# Side-chain swaps in a nanobody against a MerR-like DNA binding protein

The starting design is a 125-residue nanobody (VHH) modelled against a MerR-like DNA binding protein from Micromonosporaceae, possibly a single domain of it.

Target sequence: MITNPVTGEEWGTAFEIAAALGADITPKMIRNWATRDGLPAARLTGPGRGAVYYPLPAAEEIEQRKRSSRRGRPRTVRAA

Starting design: EVQLVESGGGLVQAGGSLRLFCAASGFTFSDYSMAWLRQAPGKRREWVAYIDSDGNTDYADSVRDRFTISRDNAKNTVSLQMNSLKPEDTAIYFCAAPKGKFVIILNPDKYYVHWGQGTQVTVSS

Computed backbone of the complex, before any changes:
């Protein structure tokens, strides 16, 4: 996890964010939230293509919305 | 006060080239990463390219090898050379300065410090 010095927010990789939110949250779910639920995604500046980071507070908000939804079903994770 | 002003847009035929410019003021330009984003009609704004303060660059896969971002710290400008243009490149192009050290590549709207009004690029077939 790294702190954005402008906003004070913590940012982490999909693995780090999933681990922070709970055992039932996977890195794939975090990446899907970026494509489907408006979770921001970023790279750090520097040489080459860096890892992708996500803001923990926004991920917490999305996770709470999904847990609170009476009509939402947990996504069934297919075994590989 | 941060100001970003885009220019250089226009109408061009497919296969053509354009060069966009962004003039920046109100911050220490040489310390900041800069980015280009675009918004096609009816679509969300998408990231196109970034350049950091050391000159490192990256591009969206859809424009890689066709677009080149560059910066001139003496003139406080960033530019986007667009070659081999396609009708799919038609959009309003925006220059942006990221908040902090992150370049936002998805869902950027609340994480950039400033947006200009944009410059229209239209590519006809």
């Amino acid at each position: 996890m790294i702190t954005n010095p402008v906003t004070g927010e913590e940012w982490g990789t999909a693995f780090e964010i999933a681990a922070a939110l709970g055992a039932d949250i996977t890195p794939k779910m975090i990446r899907n939230w970026a494509t489907r639920d408006g979770l921001p995604a970023a790279r750090l500046t520097g040489p080459g293509r860096g890892a992708v980071y996500y803001p923990l507070p926004a991920a917490e908000e999305i996770e709470q919305r999904k847990r609170s939804s009476r009509r939402g079903r947990p996504r069934t994770v297919r075994a590989a | 006060e941060v100001q970003l002003v885009e220019s250089g847009g226009g109408l061009v035929q497919a296969g053509g080239s354009l060069r966009l410019f962004c003039a920046a003021s109100g911050f220490t330009f040489s310390d900041y990463s800069m980015a280009w984003l675009r918004q096609a009609p009816g679509k969300r704004r998408e990231w196109v390219a970034y350049i950091d303060s050391d000159g490192n660059t990256d591009y969206a896969d859809s424009v890689r090898d066709r677009f080149t971002i560059s910066r001139d710290n003496a003139k406080n400008t960033v530019s986007l050379q667009m070659n081999s243009l396609k009708p799919e490149d038609t959009a309003i192009y925006f220059c942006a300065a990221p908040k902090g050290k992150f370049v936002i590549i998805l869902n950027p709207d609340k994480y950039y410090v400033h947006w200009g009004q944009g410059t229209q690029v239209t590519v006809s077939s």

Nothing here is measured in a lab: both the structures and the effect of each swap are computed predictions. Residues are numbered sequentially along each chain, without an antibody numbering scheme.

The binder's CDR3 lies along a target strand, with Lys101, Val103, Ile105 and Leu106 making main-chain hydrogen bonds to target Thr45, Arg43 and Ala41. Binder Phe102, Ile104 and Tyr111 gather around target Trp11. CDR2 meets the target loop from Thr45 to Arg49, where binder Asp58 and framework Asp61 form salt bridges with the arginine.

Each variant is compared with the parent sequence, meaning the best design so far.

## 1. Arginine in place of Lys101

In CDR3, Lys101 rests against target Leu44 and pairs its backbone with target Thr45. With arginine, predicted binding is essentially unchanged, so lysine stays. Both interactions persist, as might be expected of another long, positive side chain. New contacts from binder Phe102 to target Pro5 and binder Tyr111 to target Thr7 bring no clear benefit.

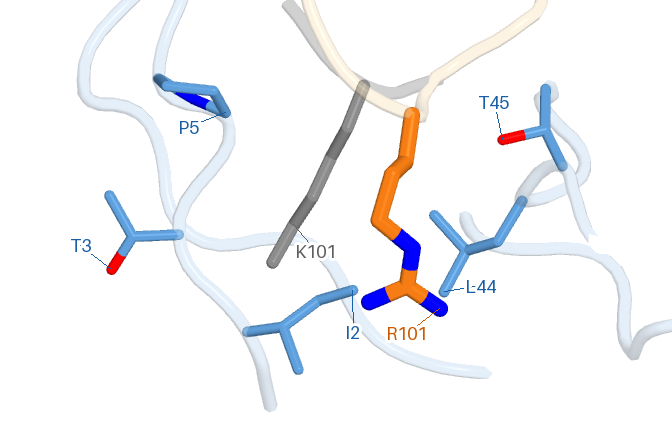
Arginine (orange) in place of Lys101 (gray), with target residues including Pro5, Leu44 and Thr45 in blue. Dashes in these pictures mark polar contacts in a single prediction; the description keeps to bonds found in a majority of the models.

## 2. Aspartate in place of Tyr111

Tyr111, late in CDR3, hydrogen-bonds to target Glu9 and lies against target Trp11 and Pro40. Aspartate is expected to hurt. The variant has no reliable placement on the target, perhaps because it trades nonpolar packing for a negative charge near a glutamate.

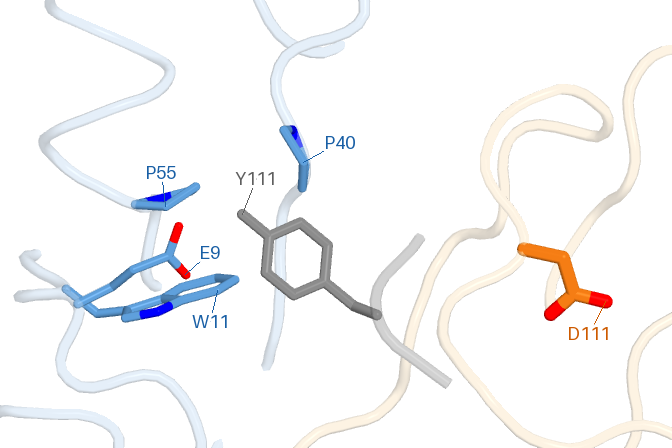
Aspartate in place of Tyr111, overlaid on the parent's pose beside target Glu9, Trp11 and Pro40.

## 3. Serine in place of Asn56

Asn56 in CDR2 leans on target Gly46 and Pro47. Serine reduces predicted binding and leaves the complex uncertain. Its shorter side chain may cover this bend in the target less well.

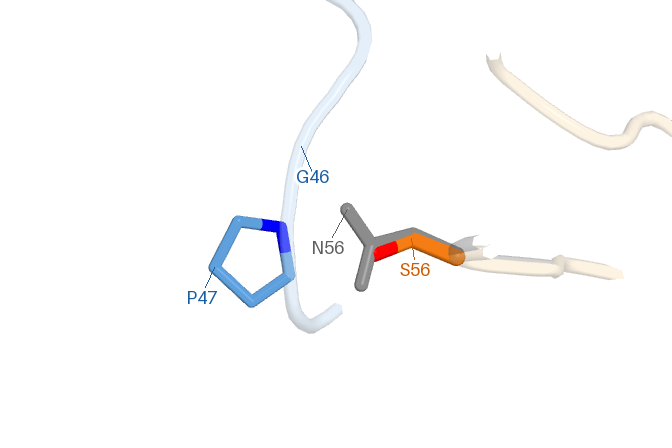
Serine in place of Asn56, overlaid on the parent's pose beside target Gly46 and Pro47.

## 4. Leucine in place of Lys101

This swap puts a purely nonpolar side chain where lysine meets target Leu44. Predicted binding is reduced, and no dependable arrangement emerges. Since arginine is tolerated, length or positive charge may matter more here than hydrophobicity.

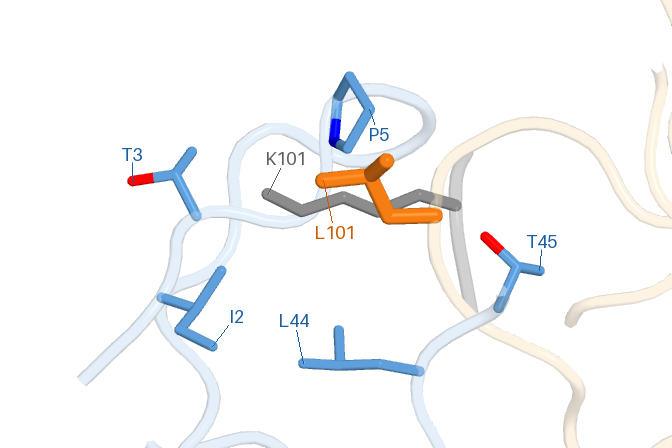
Leucine in place of Lys101, near target Leu44 and Thr45.

## 5. Arginine in place of Val103

Val103 in CDR3 shares a main-chain hydrogen bond with target Arg43. The swap is expected to hurt. Its contacts cannot be assigned, but an added positive charge near target Arg43 and Arg49 would plausibly be repelled.

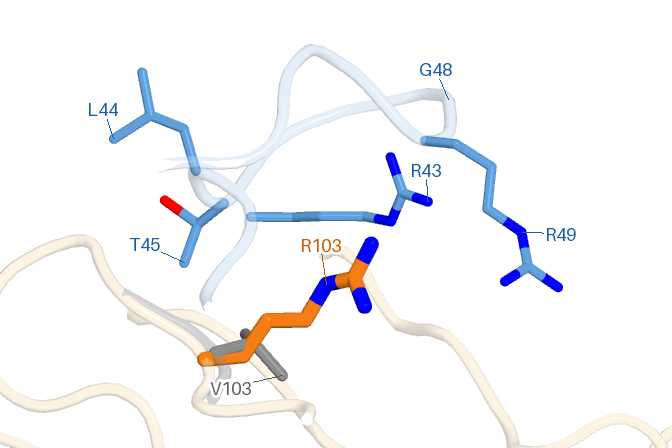
Arginine in place of Val103, near target Arg43, Thr45 and Arg49.

## 6. Histidine in place of Ser33

Ser33 in CDR1 only grazes target Thr45. With histidine, predicted binding is reduced and the docking becomes doubtful. A ring may be too bulky for the space serine occupies.

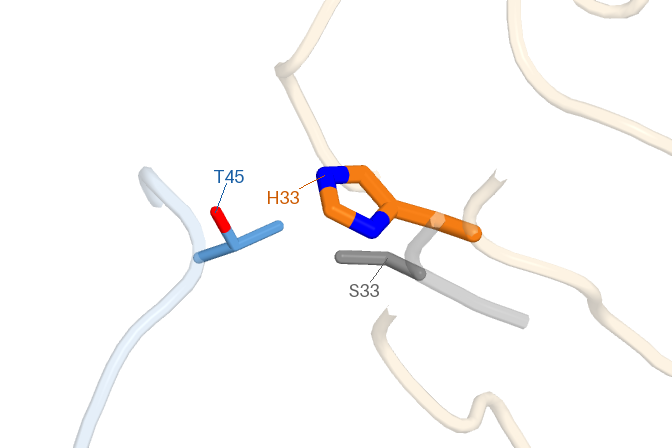
Histidine in place of Ser33, beside target Thr45.

## 7. Histidine in place of Gly100

Gly100 in CDR3 makes marginal contact with target Val6. Histidine is expected to hurt, and yields no trustworthy complex. Glycine may allow a backbone turn or close approach that a large side chain prevents.

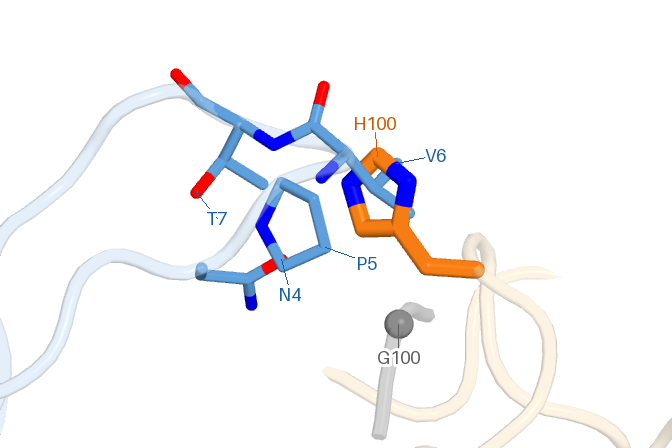
Histidine in place of Gly100, overlaid on the parent's pose near target Asn4 to Thr7.

## 8. Valine in place of Lys101

Here a short, branched residue replaces the lysine lying against target Leu44. Predicted binding is reduced. The geometry is unresolved, but the result echoes leucine and supports a preference for a long, positive side chain.

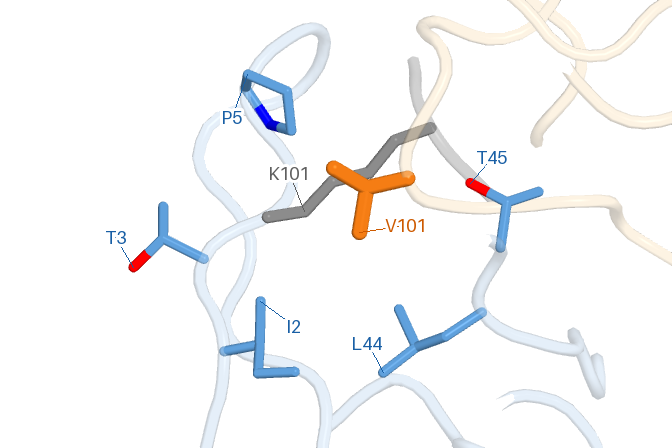
Valine in place of Lys101, near target Leu44 and Thr45.

## 9. Aspartate in place of Ser33

This variant adds a negative charge where serine brushes target Thr45. It is expected to hurt, and the binder's position is uncertain. So slight an original contact explains little, though aspartate and histidine both take more room than serine.

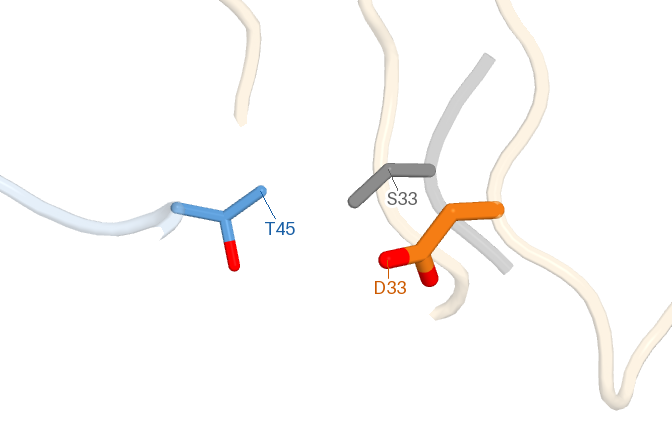
Aspartate in place of Ser33, beside target Thr45.

## 10. Proline in place of Asn56

Proline replaces the amide that covers target Gly46 and Pro47. Predicted binding is reduced, with no reliable structure to inspect. Like serine, proline lacks asparagine's shape, and it may also distort the CDR2 turn.

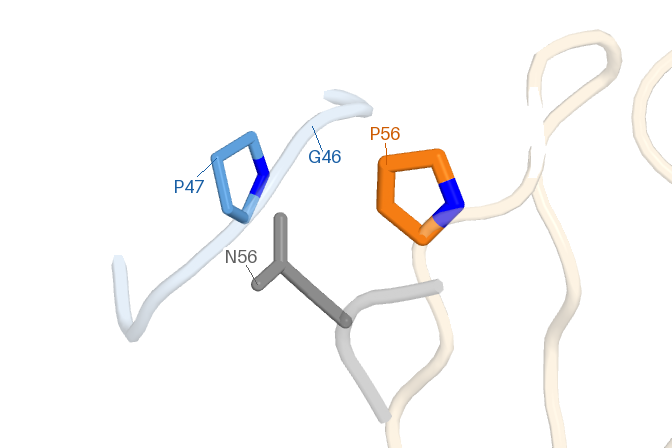
Proline in place of Asn56, beside target Gly46 and Pro47.

## 11. Glutamine in place of Asp58

Asp58 in CDR2 forms a salt bridge with target Arg49. Glutamine is expected to hurt. Although the new contacts are unclear, a neutral amide cannot preserve that charge pairing, which is the likely cost.

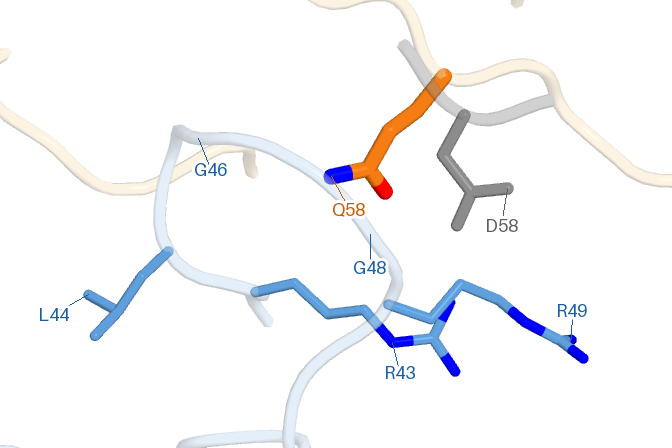
Glutamine in place of Asp58, near target Arg43 and Arg49.

## 12. Leucine in place of Tyr111

Leucine removes the ring and hydroxyl that meet target Glu9, Trp11 and Pro40. Predicted binding is reduced, and the variant does not dock convincingly. Nonpolar character alone seems insufficient, and leucine's shape may fit these surroundings poorly.

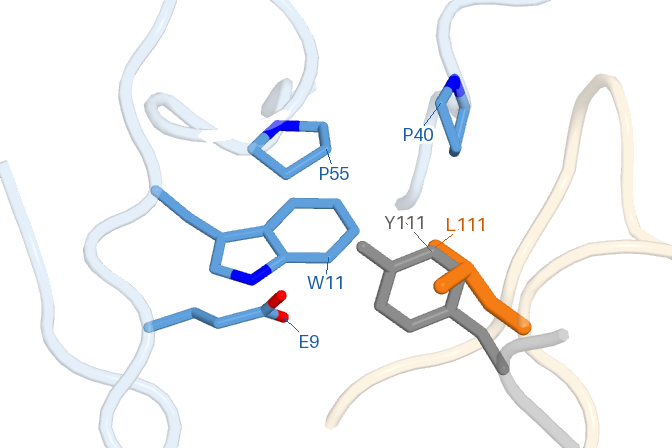
Leucine in place of Tyr111, near target Glu9, Trp11 and Pro40.

## 13. Phenylalanine in place of Gly100

A large hydrophobic ring goes where glycine skims target Val6. The swap is expected to hurt and leaves the interface ill defined. Together with histidine, it suggests either little room or a need for glycine's flexibility.

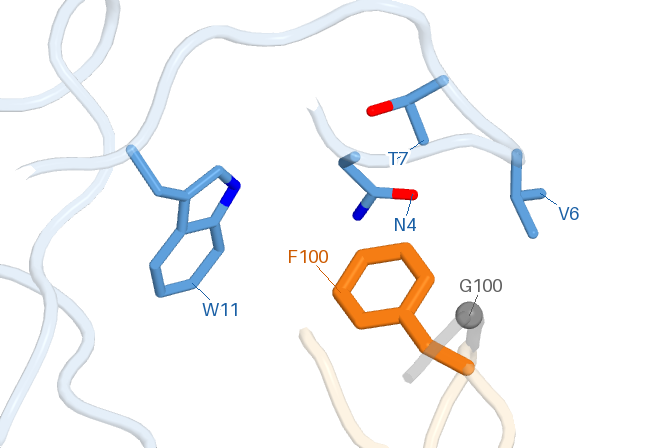
Phenylalanine in place of Gly100, near target Val6, Thr7 and Trp11.

## 14. Valine in place of Ile104

Ile104 in CDR3 sits against target Trp11, and valine is one carbon smaller. Predicted binding is improved, and this variant becomes the parent sequence. Val104 contacts target Ala42 instead of the tryptophan, while binder Ile105 loses its contact with that alanine. Valine keeps the branching that suits an extended backbone, and its smaller size may let CDR3 settle more easily against the target strand.

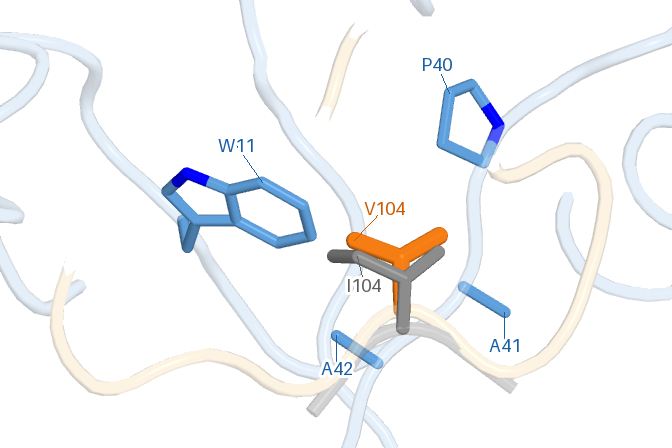
Valine in place of Ile104, near target Trp11, Pro40 and Ala42.

## 15. Valine in place of Tyr111

With Val104 present, valine replaces the tyrosine that engages target Glu9, Trp11 and Pro40. The swap is expected to help and is carried forward. Val111 keeps only the proline contact. Elsewhere, the backbone of binder Lys101 gains a hydrogen bond to target Thr45, and binder Val104 leaves target Ala42.

The tyrosine's hydrogen bond is thus dispensable in this setting, and a compact nonpolar residue may let the loop seat better. Aspartate and leucine were tested alongside Ile104, so their difference from valine could reflect the background as well as the side chain.

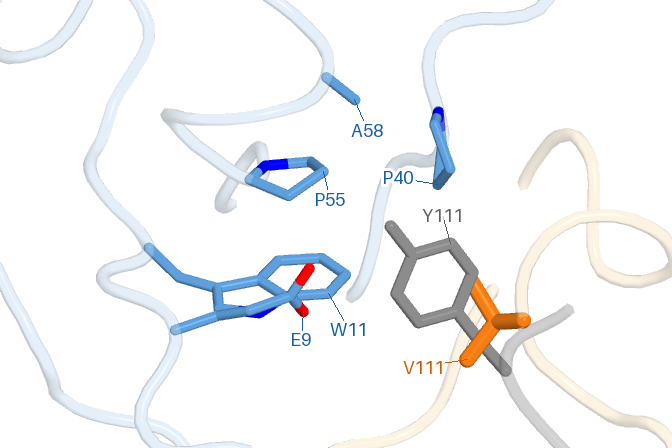
Valine in place of Tyr111, near target Glu9, Trp11 and Pro40.

## 16. Tryptophan in place of Tyr50

In the current parent sequence, CDR2's Tyr50 touches target Thr45. Tryptophan reduces predicted binding sharply, so tyrosine stays. No credible complex results, possibly because the double ring crowds the target loop.

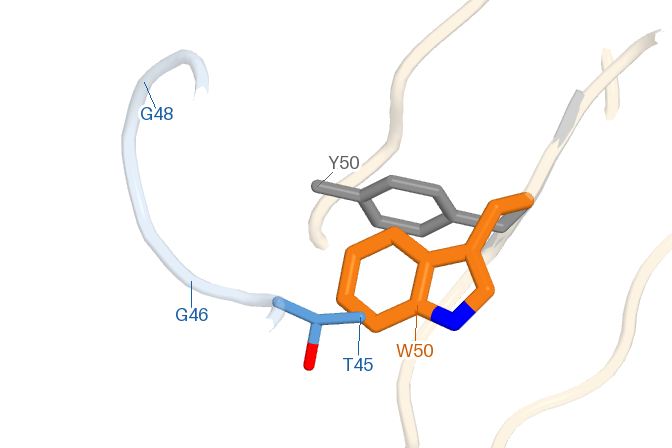
Tryptophan in place of Tyr50, overlaid on the parent's pose near target Thr45, Gly46 and Gly48.

## 17. Leucine in place of Phe102

Phe102 in CDR3 occupies a hydrophobic patch formed by target Trp11, Ala42, Leu44 and Tyr53. Predicted binding is improved with leucine, which joins the parent sequence. It reaches the same residues, and binder Ile105 regains target Ala42. A smaller, more adaptable side chain may fill the patch while letting its neighbours draw closer.

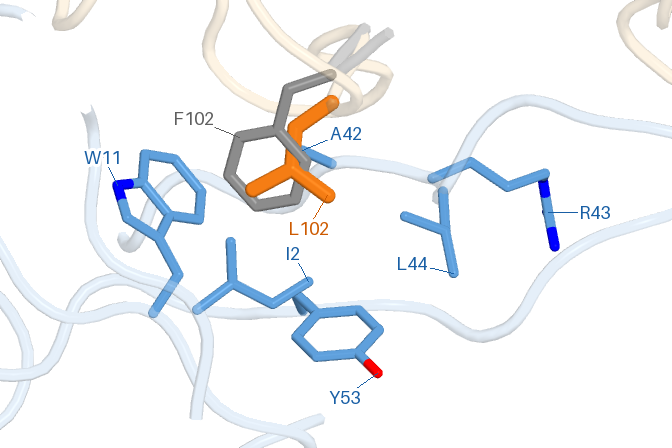
Leucine in place of Phe102, among target Trp11, Ala42, Leu44 and Tyr53.

## 18. Asparagine in place of Leu106

Leu106 in CDR3 nestles against target Ala34 and Ala41, pairing its backbone with the latter. Asparagine is expected to hurt severely and is not kept. The binder can no longer be placed with confidence. A polar amide of similar size probably pays for shedding water beside methyl groups that offer no hydrogen bonds in return.

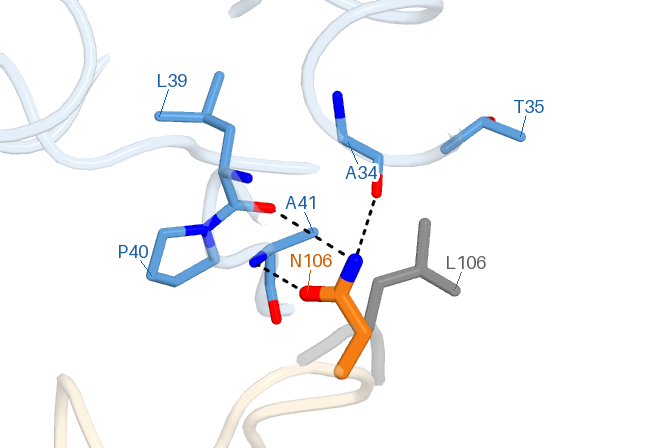
Asparagine in place of Leu106, near target Ala34, Leu39 and Ala41.

## 19. Asparagine in place of Tyr50

Tyr50 now lies against both Arg43 and Thr45 of the target. Asparagine leaves predicted binding about the same, and the parent sequence stands. Asn50 scarcely reaches target Thr45, but binder Asp52 gains a hydrogen bond to it, which may offset the lost packing. This position seems to tolerate less bulk more readily than more.

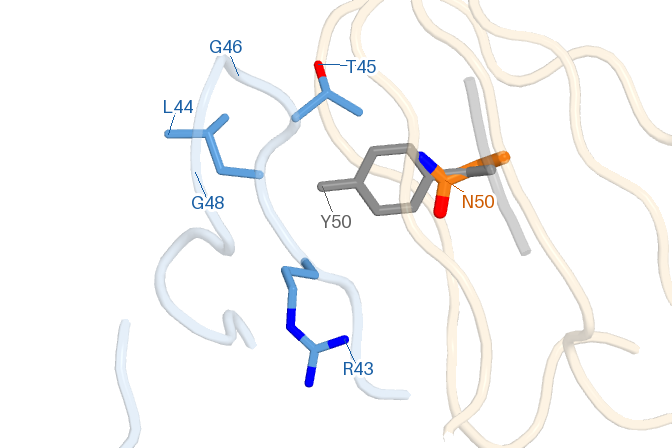
Asparagine in place of Tyr50, near target Arg43 and Thr45.

## The best design and what the target favors

The best design carries leucine in place of Phe102, valine in place of Ile104 and valine in place of Tyr111. Its predicted binding is far better than that of the starting design, and its interface is modelled with confidence.

Final sequence: EVQLVESGGGLVQAGGSLRLFCAASGFTFSDYSMAWLRQAPGKRREWVAYIDSDGNTDYADSVRDRFTISRDNAKNTVSLQMNSLKPEDTAIYFCAAPKGKLVVILNPDKVYVHWGQGTQVTVSS

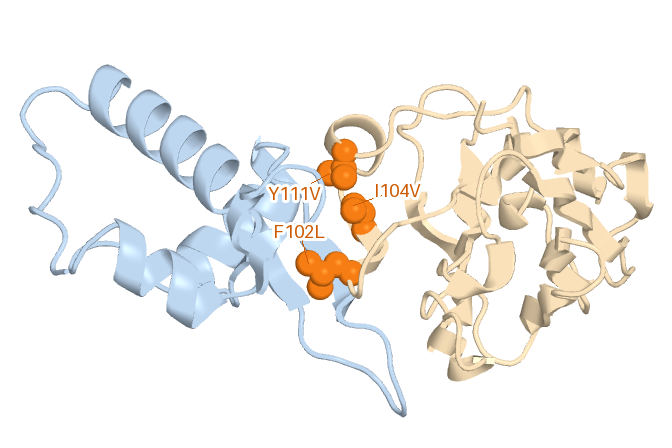
The whole final complex, with the target pale blue, the binder pale orange, and binder Leu102, Val104 and Val111 as orange spheres.

The predictions favor a CDR3 that pairs its backbone with the target from Ala41 to Thr45 and presents nonpolar side chains of moderate size. Binder Leu102 covers the patch around target Trp11, Ile105 lies along the strand, and Leu106 reaches target Ala34. Compact valines suit binder positions 104 and 111, the latter touching target Trp11 and Pro40 in the final model. Binder Asn107 adds hydrogen bonds to the backbone of target Ala34 and Leu39, though neither it nor Ile105 is varied in this series.

On the CDR2 side, the models favor acidic partners for the target's arginines. Binder Asp58 ends up bridging target Arg43 and Arg49, with framework Asp61 also engaging the latter. Among the residues tried, the binder does best keeping Asn56, small Ser33 and Gly100, and lysine or arginine at 101, while position 50 accepts tyrosine or asparagine.

The predictions argue most strongly against tryptophan at binder position 50 and polar asparagine at 106. They also disfavor neutralizing Asp58, adding positive charge at 103, placing rings at 33 or 100 and, at least alongside Ile104, putting aspartate or leucine at 111.